Side-chain changes in a minibinder against an HTH cro/C1-type domain-containing protein

The target was an HTH cro/C1-type domain-containing protein.

Target sequence: MDIQFSRYDTVDYLQTEEDMVAYLDAVMEDGDPALIAAALGDIARARNLSRLAREVGMSRQGLDKALSGKGNPSLATVLKVAKALGLRLAFQTARQG

Starting binder sequence: SYVTIEVEVDTSDGEPLAGFVKVGGLRVTIYVTKDKDDPSLMVLKIVVRNKKNRVVKRIRVTFVPGGIYRAKFTLDKKLAQ

Co-folded model of the target and the binder:
Amino acid sequence: MDIQFSRYDTVDYLQTEEDMVAYLDAVMEDGDPALIAAALGDIARARNLSRLAREVGMSRQGLDKALSGKGNPSLATVLKVAKALGLRLAFQTARQG
Amino acid sequence: SYVTIEVEVDTSDGEPLAGFVKVGGLRVTIYVTKDKDDPSLMVLKIVVRNKKNRVVKRIRVTFVPGGIYRAKFTLDKKLAQ
């Protein structure tokens, strides 16, 4: 079975909390803020972008742009989005697994 | 038995990209970012997790950006266990 990766397919695969954690944990291994923002954006779109925007205090379009991977969301925005998704940011030692 | 993943990434703008797929009980994250040691290069990383959500394989490929990057990877379905 062959699979071709495309940017439009990611949201369709983010079905469970385990999927979302797997995706976020993987991009966090690199630490590039653009990758982290883009991954949060994909998760937000898989859940309910309009509801999350209201909870964070942003327009739907503003949140979408901030989490596009081309935006520069503040730490406050990232923390609010994570909380609205039922996630909590935590720090641990950087162990390569 | 095996699954094959074909990656096609437009790297012409040099911006990082990430994606996620599920296949054969595997969770596969694929992302592209700039190489930390040589900013003229990009790196593709694949992180493969089994059904217990544990990392079972990592792939790293460094390449020169500037167009459509294409690559093909084969994963053993037994990794999903």

All structures and binding outcomes described here came from computation, and none was measured in an experiment.

1. Mutating binder Phe20 to Trp made the modelled interaction much weaker than in the starting design, which remained the parent. From the second strand, Phe20 had rested against target Tyr13, Leu14, Asp19 and Tyr23. The larger ring traded Asp19 for target Ala22, while nearby binder Lys22 lost its contacts with target Tyr13 and Gln15. The extra bulk probably disturbed a closely fitted site.

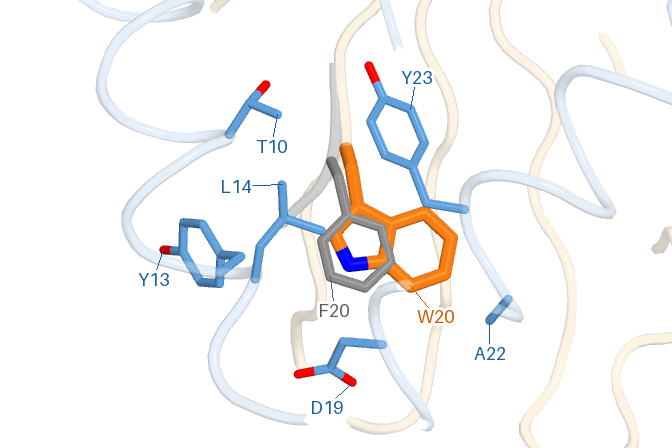
Phe20 to Trp, with the old side chain in gray, the new one in orange, and target residues including Tyr13, Leu14 and Tyr23 in blue. Throughout, dashed lines are the polar contacts of just the one model drawn; the text counts only contacts that most of the models share.

2. Changing binder Thr4 to Leu left predicted binding about the same. Threonine, in the first strand, had only grazed target Met1, Asp2 and Ile3. Leucine formed a backbone hydrogen bond with target Met1, but such a bond needs no particular side chain, and the mutation was not kept.

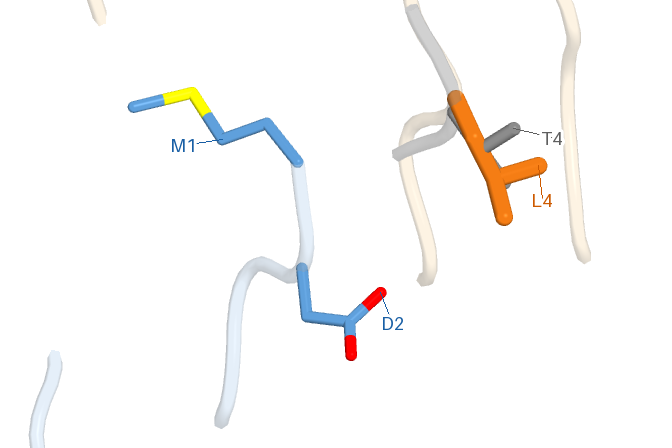
Thr4 to Leu beside target Met1 and Asp2.

3. Binder Tyr31 to Arg was favored by the calculation. In the third strand, tyrosine had lain against target Val27, Asp30 and Leu35. Arginine formed salt bridges with target Glu29 and Asp30 and a hydrogen bond to the backbone of target Ala26. Its positive charge plausibly suited this acidic stretch of helix better than an aromatic ring did. This candidate became the parent.

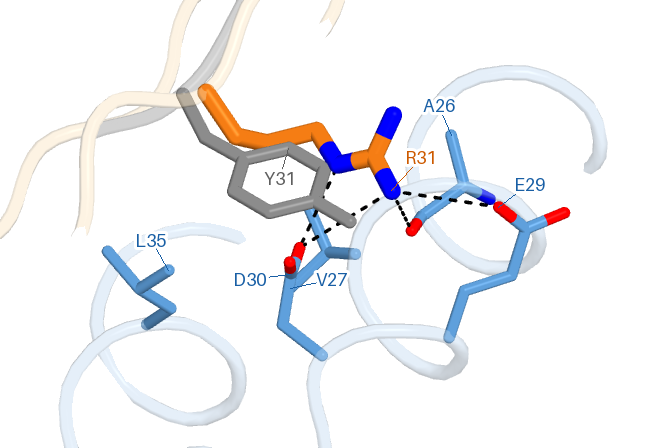
Tyr31 to Arg with target Ala26, Val27, Glu29, Asp30 and Leu35.

4. The mutation of binder Arg27 to Val was predicted to impair binding severely. This third-strand arginine had stretched across target Glu18 and Ala22 and paired with Asp19. Valine, short and uncharged, merely brushed Ala22, suggesting that the position needed reach, positive charge or both. Arg27 stayed.

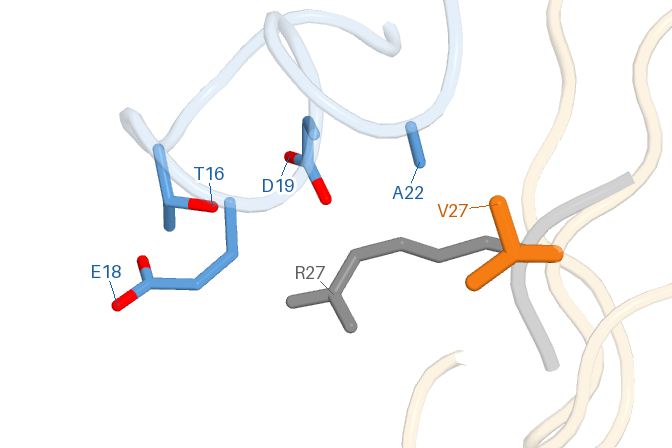
Arg27 to Val near target Glu18, Asp19 and Ala22.

5. With binder Gly24 changed to Glu, the modelled interaction got stronger. The loop glycine had made no lasting contact with the target, whereas glutamate leaned on target Met1. Elsewhere, binder Arg49 lost a salt bridge to target Asp25, so the contacts did not clearly explain the gain. Glu24 was carried forward alongside Arg31.

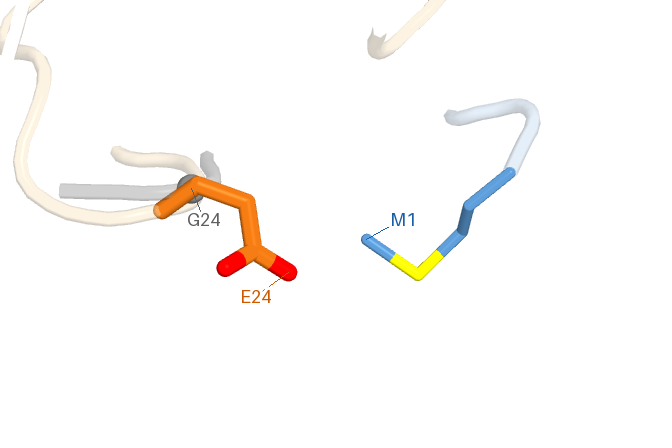
Gly24 to Glu next to target Met1.

6. Three binder mutations, Val21 to Phe, Lys22 to Arg and Thr29 to Val, were together expected to enhance affinity. In the second strand, Phe21 kept valine's contacts with target Phe5 and Tyr13 and also reached Ile3. Arg22 preserved the bonds to target Gln15 and Asp19, and exchanged packing against Tyr13 for a hydrogen bond to its backbone. In the third strand, Val29 met target Tyr23 and Ala26 as threonine had. Fuller nonpolar packing may have helped, but no mutation could be credited alone. All three entered the parent.

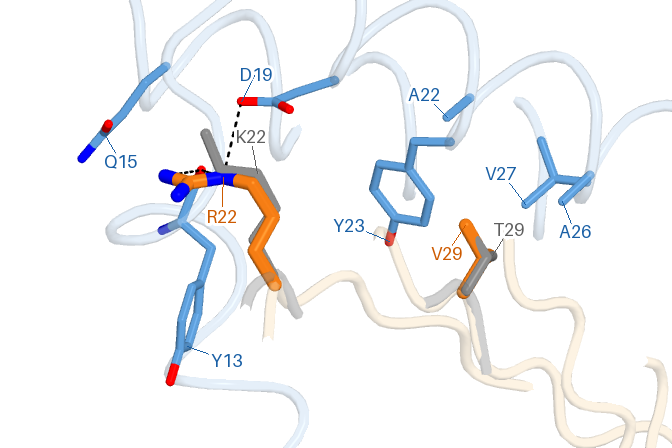
Lys22 to Arg and Thr29 to Val with target residues including Tyr13, Gln15, Asp19, Tyr23 and Ala26.

7. Combining binder Ala18 to Val, Phe20 to Tyr and Arg22 to Lys, all in the second strand, was disfavored by the calculation. Val18 reached target Leu35 but lacked alanine's backbone hydrogen bonds to target Arg7 and Tyr23. Tyr20 added a hydrogen bond to target Asp19, while Lys22 gave up the one to the backbone of target Tyr13. The losses may have outweighed the additions, and the parent was retained.

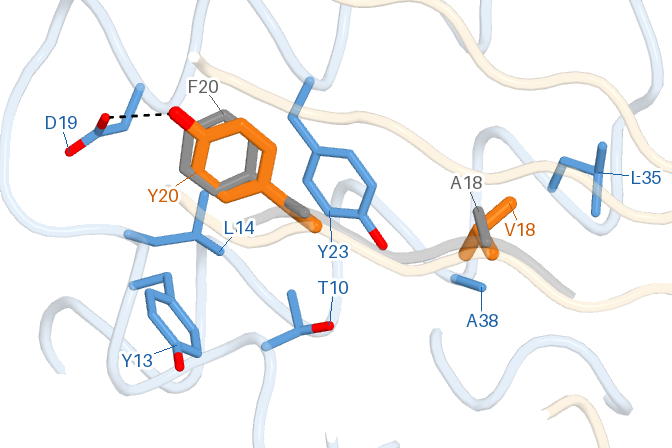
Phe20 to Tyr and Ala18 to Val with target residues including Tyr13, Asp19, Tyr23 and Leu35.

8. Binder Val23 to Phe was expected to reduce affinity. Valine, in the second strand, had touched target Ile3, and the ring extended to Met1 as well. However, binder Ile5 and Val7 lost their packing against target Ile3 and Phe5, respectively. The larger group may have crowded the meeting of the binder's first strand with the target, and it was dropped.

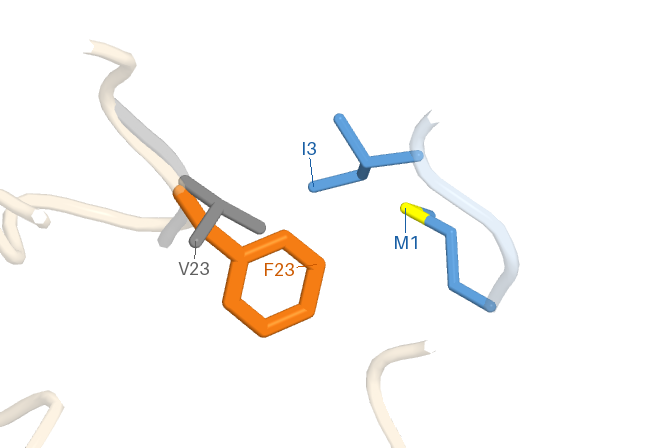
Val23 to Phe beside target Met1 and Ile3.

9. The calculation was essentially indifferent to binder Arg22 to Gln. Glutamine kept the hydrogen bond to the backbone of target Tyr13, lost the one to Gln15, and replaced the Asp19 salt bridge with a hydrogen bond. A neutral donor therefore seemed able to stand in for a charged one here. With nothing gained, the parent kept Arg22.

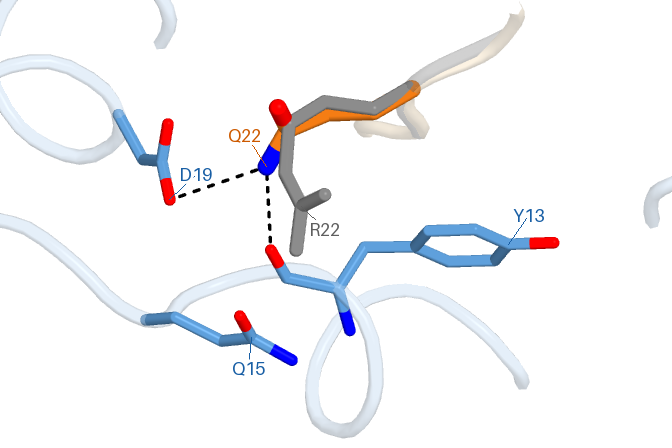
Arg22 to Gln with target Tyr13, Gln15 and Asp19.

10. When binder Arg49 was changed to Asn, the modelled interaction became far weaker. Arginine had extended from the fourth strand to lie against target Ala22 and hydrogen-bond to its backbone. Asparagine, probably too short to span the gap, held no stable contact. Binder Leu17 and Ala18 also lost contacts with target Arg7, and the candidate was set aside.

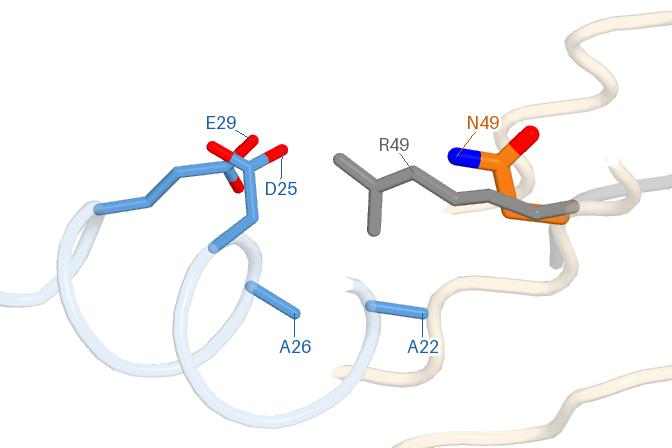
Arg49 to Asn near target Ala22, Asp25, Ala26 and Glu29.

11. Mutating binder Glu6 to Leu was predicted to impair binding. Both residues paired through their backbones with target Ile3 and Phe5, but leucine could only lean on target Gln4, where glutamate had made a hydrogen bond. Further along the first strand, binder Val7 and Glu8 lost contacts with target Phe5. The polar side chain may have steadied this strand pairing, and Glu6 was kept.

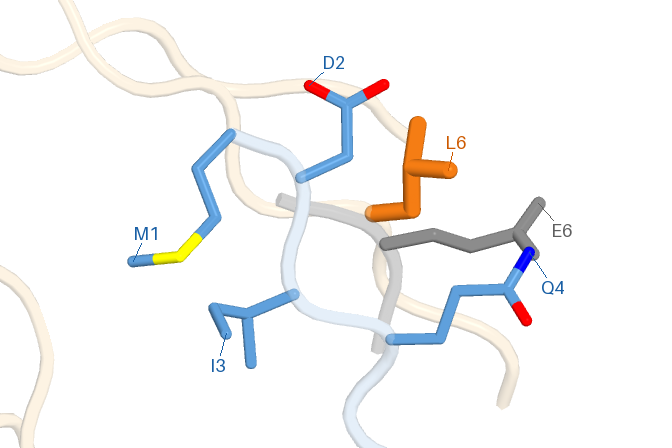
Glu6 to Leu alongside target Met1, Asp2, Ile3 and Gln4.

12. A candidate with binder Ile5 to Val, Leu17 to Phe and Arg31 to Ile showed little change in predicted affinity. Val5 still touched target Ile3, and Phe17 still touched target Arg7. Ile31 gave up the salt bridges but nestled against target Ala26, Val27 and Asp30. That packing or the accompanying mutations may have compensated, so charge at position 31 did not appear indispensable. The parent was unchanged.

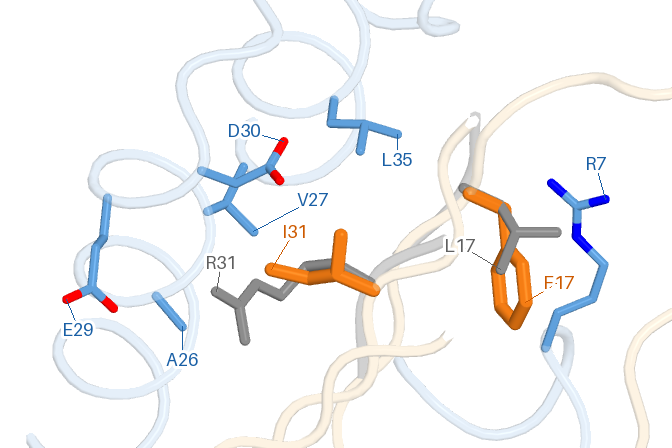
Arg31 to Ile and Leu17 to Phe with target residues including Arg7, Ala26, Val27 and Asp30.

13. Binder Phe20 to Val, Arg22 to Lys and Arg31 to Tyr were strongly disfavored as a set by the calculation. Val20 no longer reached target Tyr13 or Asp19, Lys22 lacked the hydrogen bonds to target Tyr13 and Gln15, and Tyr31 could not form the salt bridges to target Glu29 and Asp30. Binder Glu6 also lost its backbone pairing with the target strand. These losses could have added up, and none of the mutations was kept.

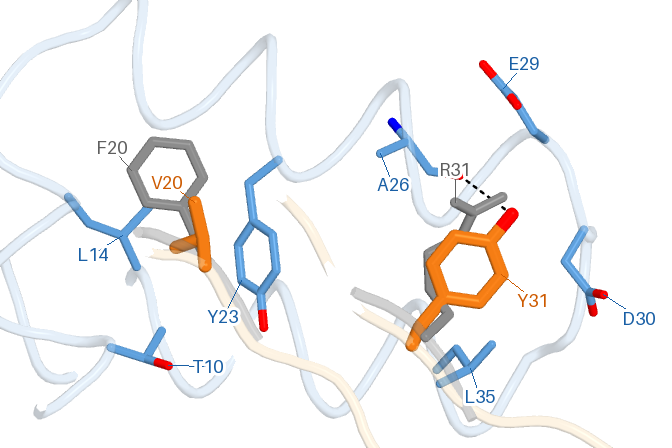
Arg31 to Tyr and Phe20 to Val with target residues including Leu14, Tyr23, Glu29 and Asp30.

14. Changing binder Ala18 to Trp was expected to reduce affinity sharply. Alanine had sat against target Tyr23, with its backbone hydrogen-bonded to that residue and to target Arg7. Tryptophan lost all of this and instead met target Leu35 and Ala38, while part of the first strand's pairing also disappeared. A small side chain probably allowed the backbone to approach closely, and Ala18 remained.

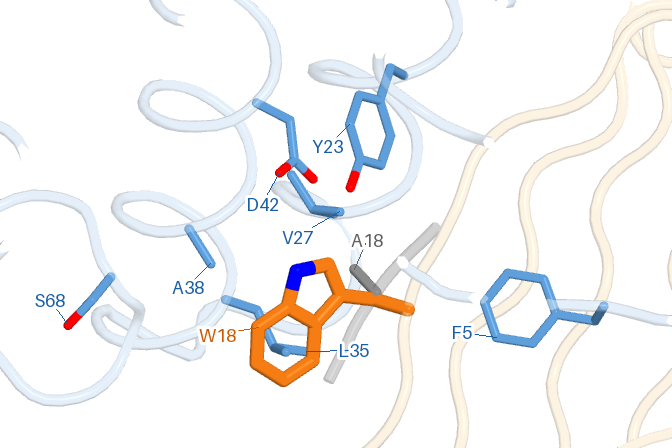
Ala18 to Trp among target residues including Tyr23, Val27, Leu35 and Ala38.

15. Together, binder Val3 to Ile, Ala18 to Val and Phe20 to Ile greatly weakened the modelled interaction. Binder position 3, in the first strand, lost its contact with target Asp2. Val18 gained packing against target Val27 and Leu35 but lost the backbone bond to Arg7, and Ile20 touched target Thr10 in place of Tyr13. New nonpolar contacts apparently did not repay these losses, though the cost could not be assigned to one mutation. The parent stood.

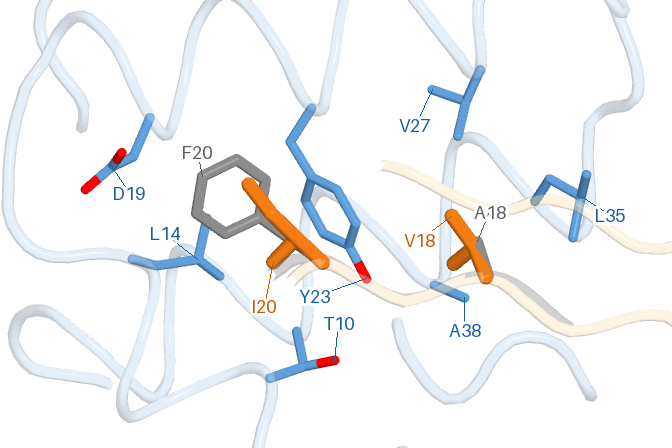
Phe20 to Ile and Ala18 to Val with target residues including Thr10, Leu14, Tyr23 and Leu35.

16. On its own, binder Phe20 to Tyr was predicted to impair binding. The ring kept phenylalanine's packing partners, and its hydroxyl bonded to target Asp19. Yet binder Ile5, Val7 and Glu8 lost contacts with the target strand. Accommodating the hydroxyl may have shifted the binder, illustrating how an added hydrogen bond can accompany a net loss. The mutation was not adopted.

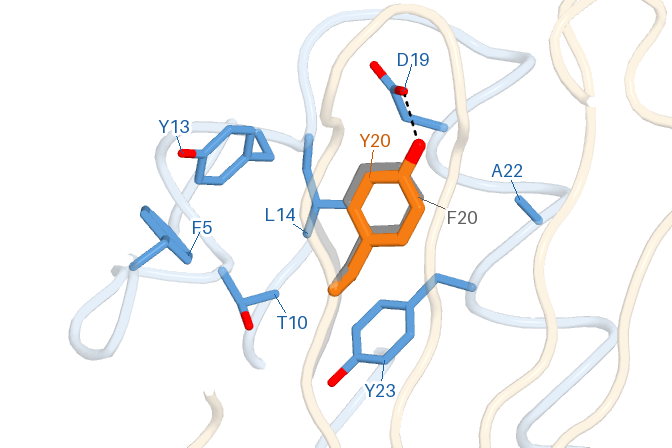
Phe20 to Tyr with target residues including Tyr13, Leu14, Asp19 and Tyr23.

17. The calculation disfavored binder Phe20 to Thr. Threonine preserved the backbone hydrogen bond to target Thr10 and still touched Leu14 and Tyr23, but fell short of Tyr13 and Asp19. A small, partly polar side chain probably filled this largely nonpolar site less well, and the parent kept its phenylalanine.

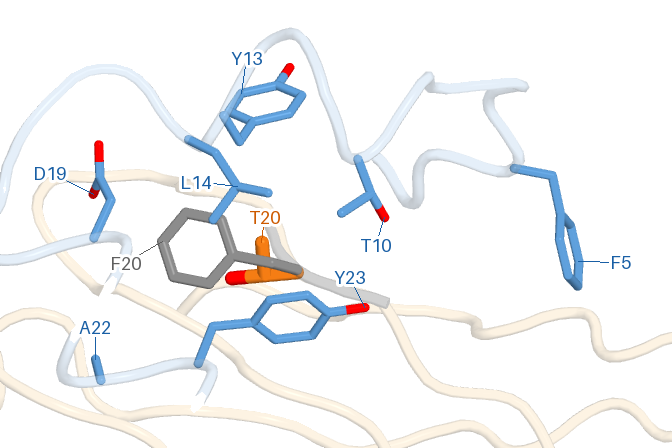
Phe20 to Thr amid target residues including Thr10, Tyr13, Leu14 and Tyr23.

18. With binder Phe20 mutated to His, predicted binding was greatly impaired. Histidine touched the same target residues as phenylalanine, although binder Arg22 lost its bond to target Tyr13 and binder Ile5 parted from target Ile3. Burying a polar ring may have been costly, but the contacts did not explain why it fared worse than threonine. The candidate was discarded.

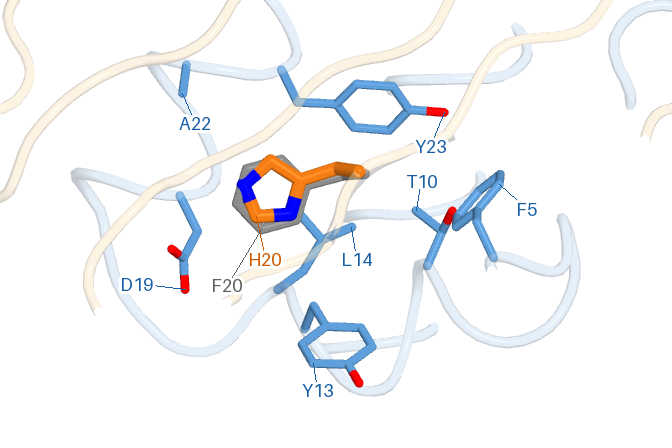
Phe20 to His near target residues including Tyr13, Leu14, Asp19 and Tyr23.

19. Binder Arg31 to Phe was expected to reduce affinity. The ring still lay against target Ala26, Asp30 and Leu35, but offered neither the salt bridges to Glu29 and Asp30 nor the hydrogen bond to the Ala26 backbone. As with tyrosine, aromatic packing seemed an incomplete substitute for these polar contacts, and Arg31 was retained.

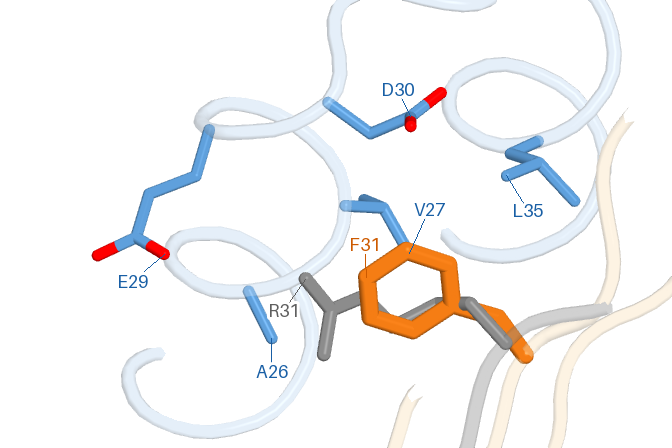
Arg31 to Phe with target Ala26, Val27, Glu29, Asp30 and Leu35.

The best design overall was candidate 6, which carried Val21 to Phe, Lys22 to Arg, Gly24 to Glu, Thr29 to Val and Tyr31 to Arg. The calculation favored it over the starting design by a large margin, and its interface was predicted with confidence.

Final binder sequence: SYVTIEVEVDTSDGEPLAGFFRVEGLRVVIRVTKDKDDPSLMVLKIVVRNKKNRVVKRIRVTFVPGGIYRAKFTLDKKLAQ

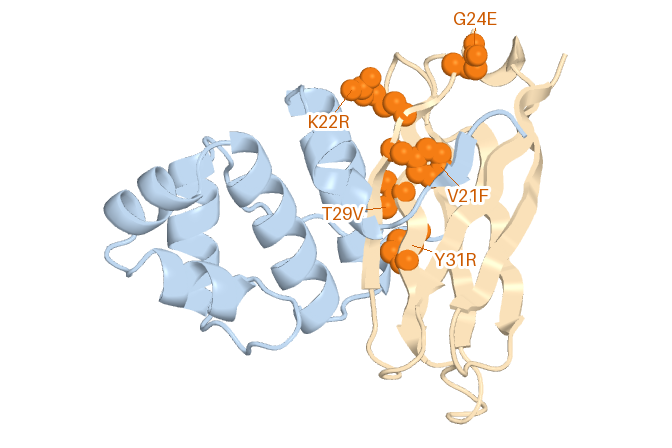
The whole final complex, with the target in pale blue, the binder in pale orange, and side chains that differ from the start as orange spheres.

Against this target, the predictions favored a closely fitted nonpolar center on the binder's second strand. Position 20 did best with phenylalanine, set among target Tyr13, Leu14 and Tyr23, and larger, smaller and more polar replacements were all disfavored. Position 18 did best with alanine, whose backbone bonded to target Arg7 and Tyr23. Binder Phe21 and Val29 supplied nearby packing, although they were favored only as part of a group with Arg22.

Along the target's acidic helix, the predictions favored long, basic binder side chains: Arg27 facing target Asp19, Arg49 reaching the backbone of target Ala22, and Arg31 pairing with target Glu29 and Asp30. There was some latitude, since binder position 22 accepted glutamine and position 31 accepted isoleucine alongside other mutations. Near the target's N-terminus, they favored glutamate at binder positions 6 and 24, with the first strand's backbone paired to target Ile3 and Phe5.

The changes to avoid, by these predictions, were replacing Phe20, adding bulk at binder positions 18 or 23, exchanging Arg27 or Arg49 for short neutral residues, and placing leucine at position 6 or an aromatic ring at position 31. A new local contact was generally a poor trade when contacts along the paired strands were lost with it.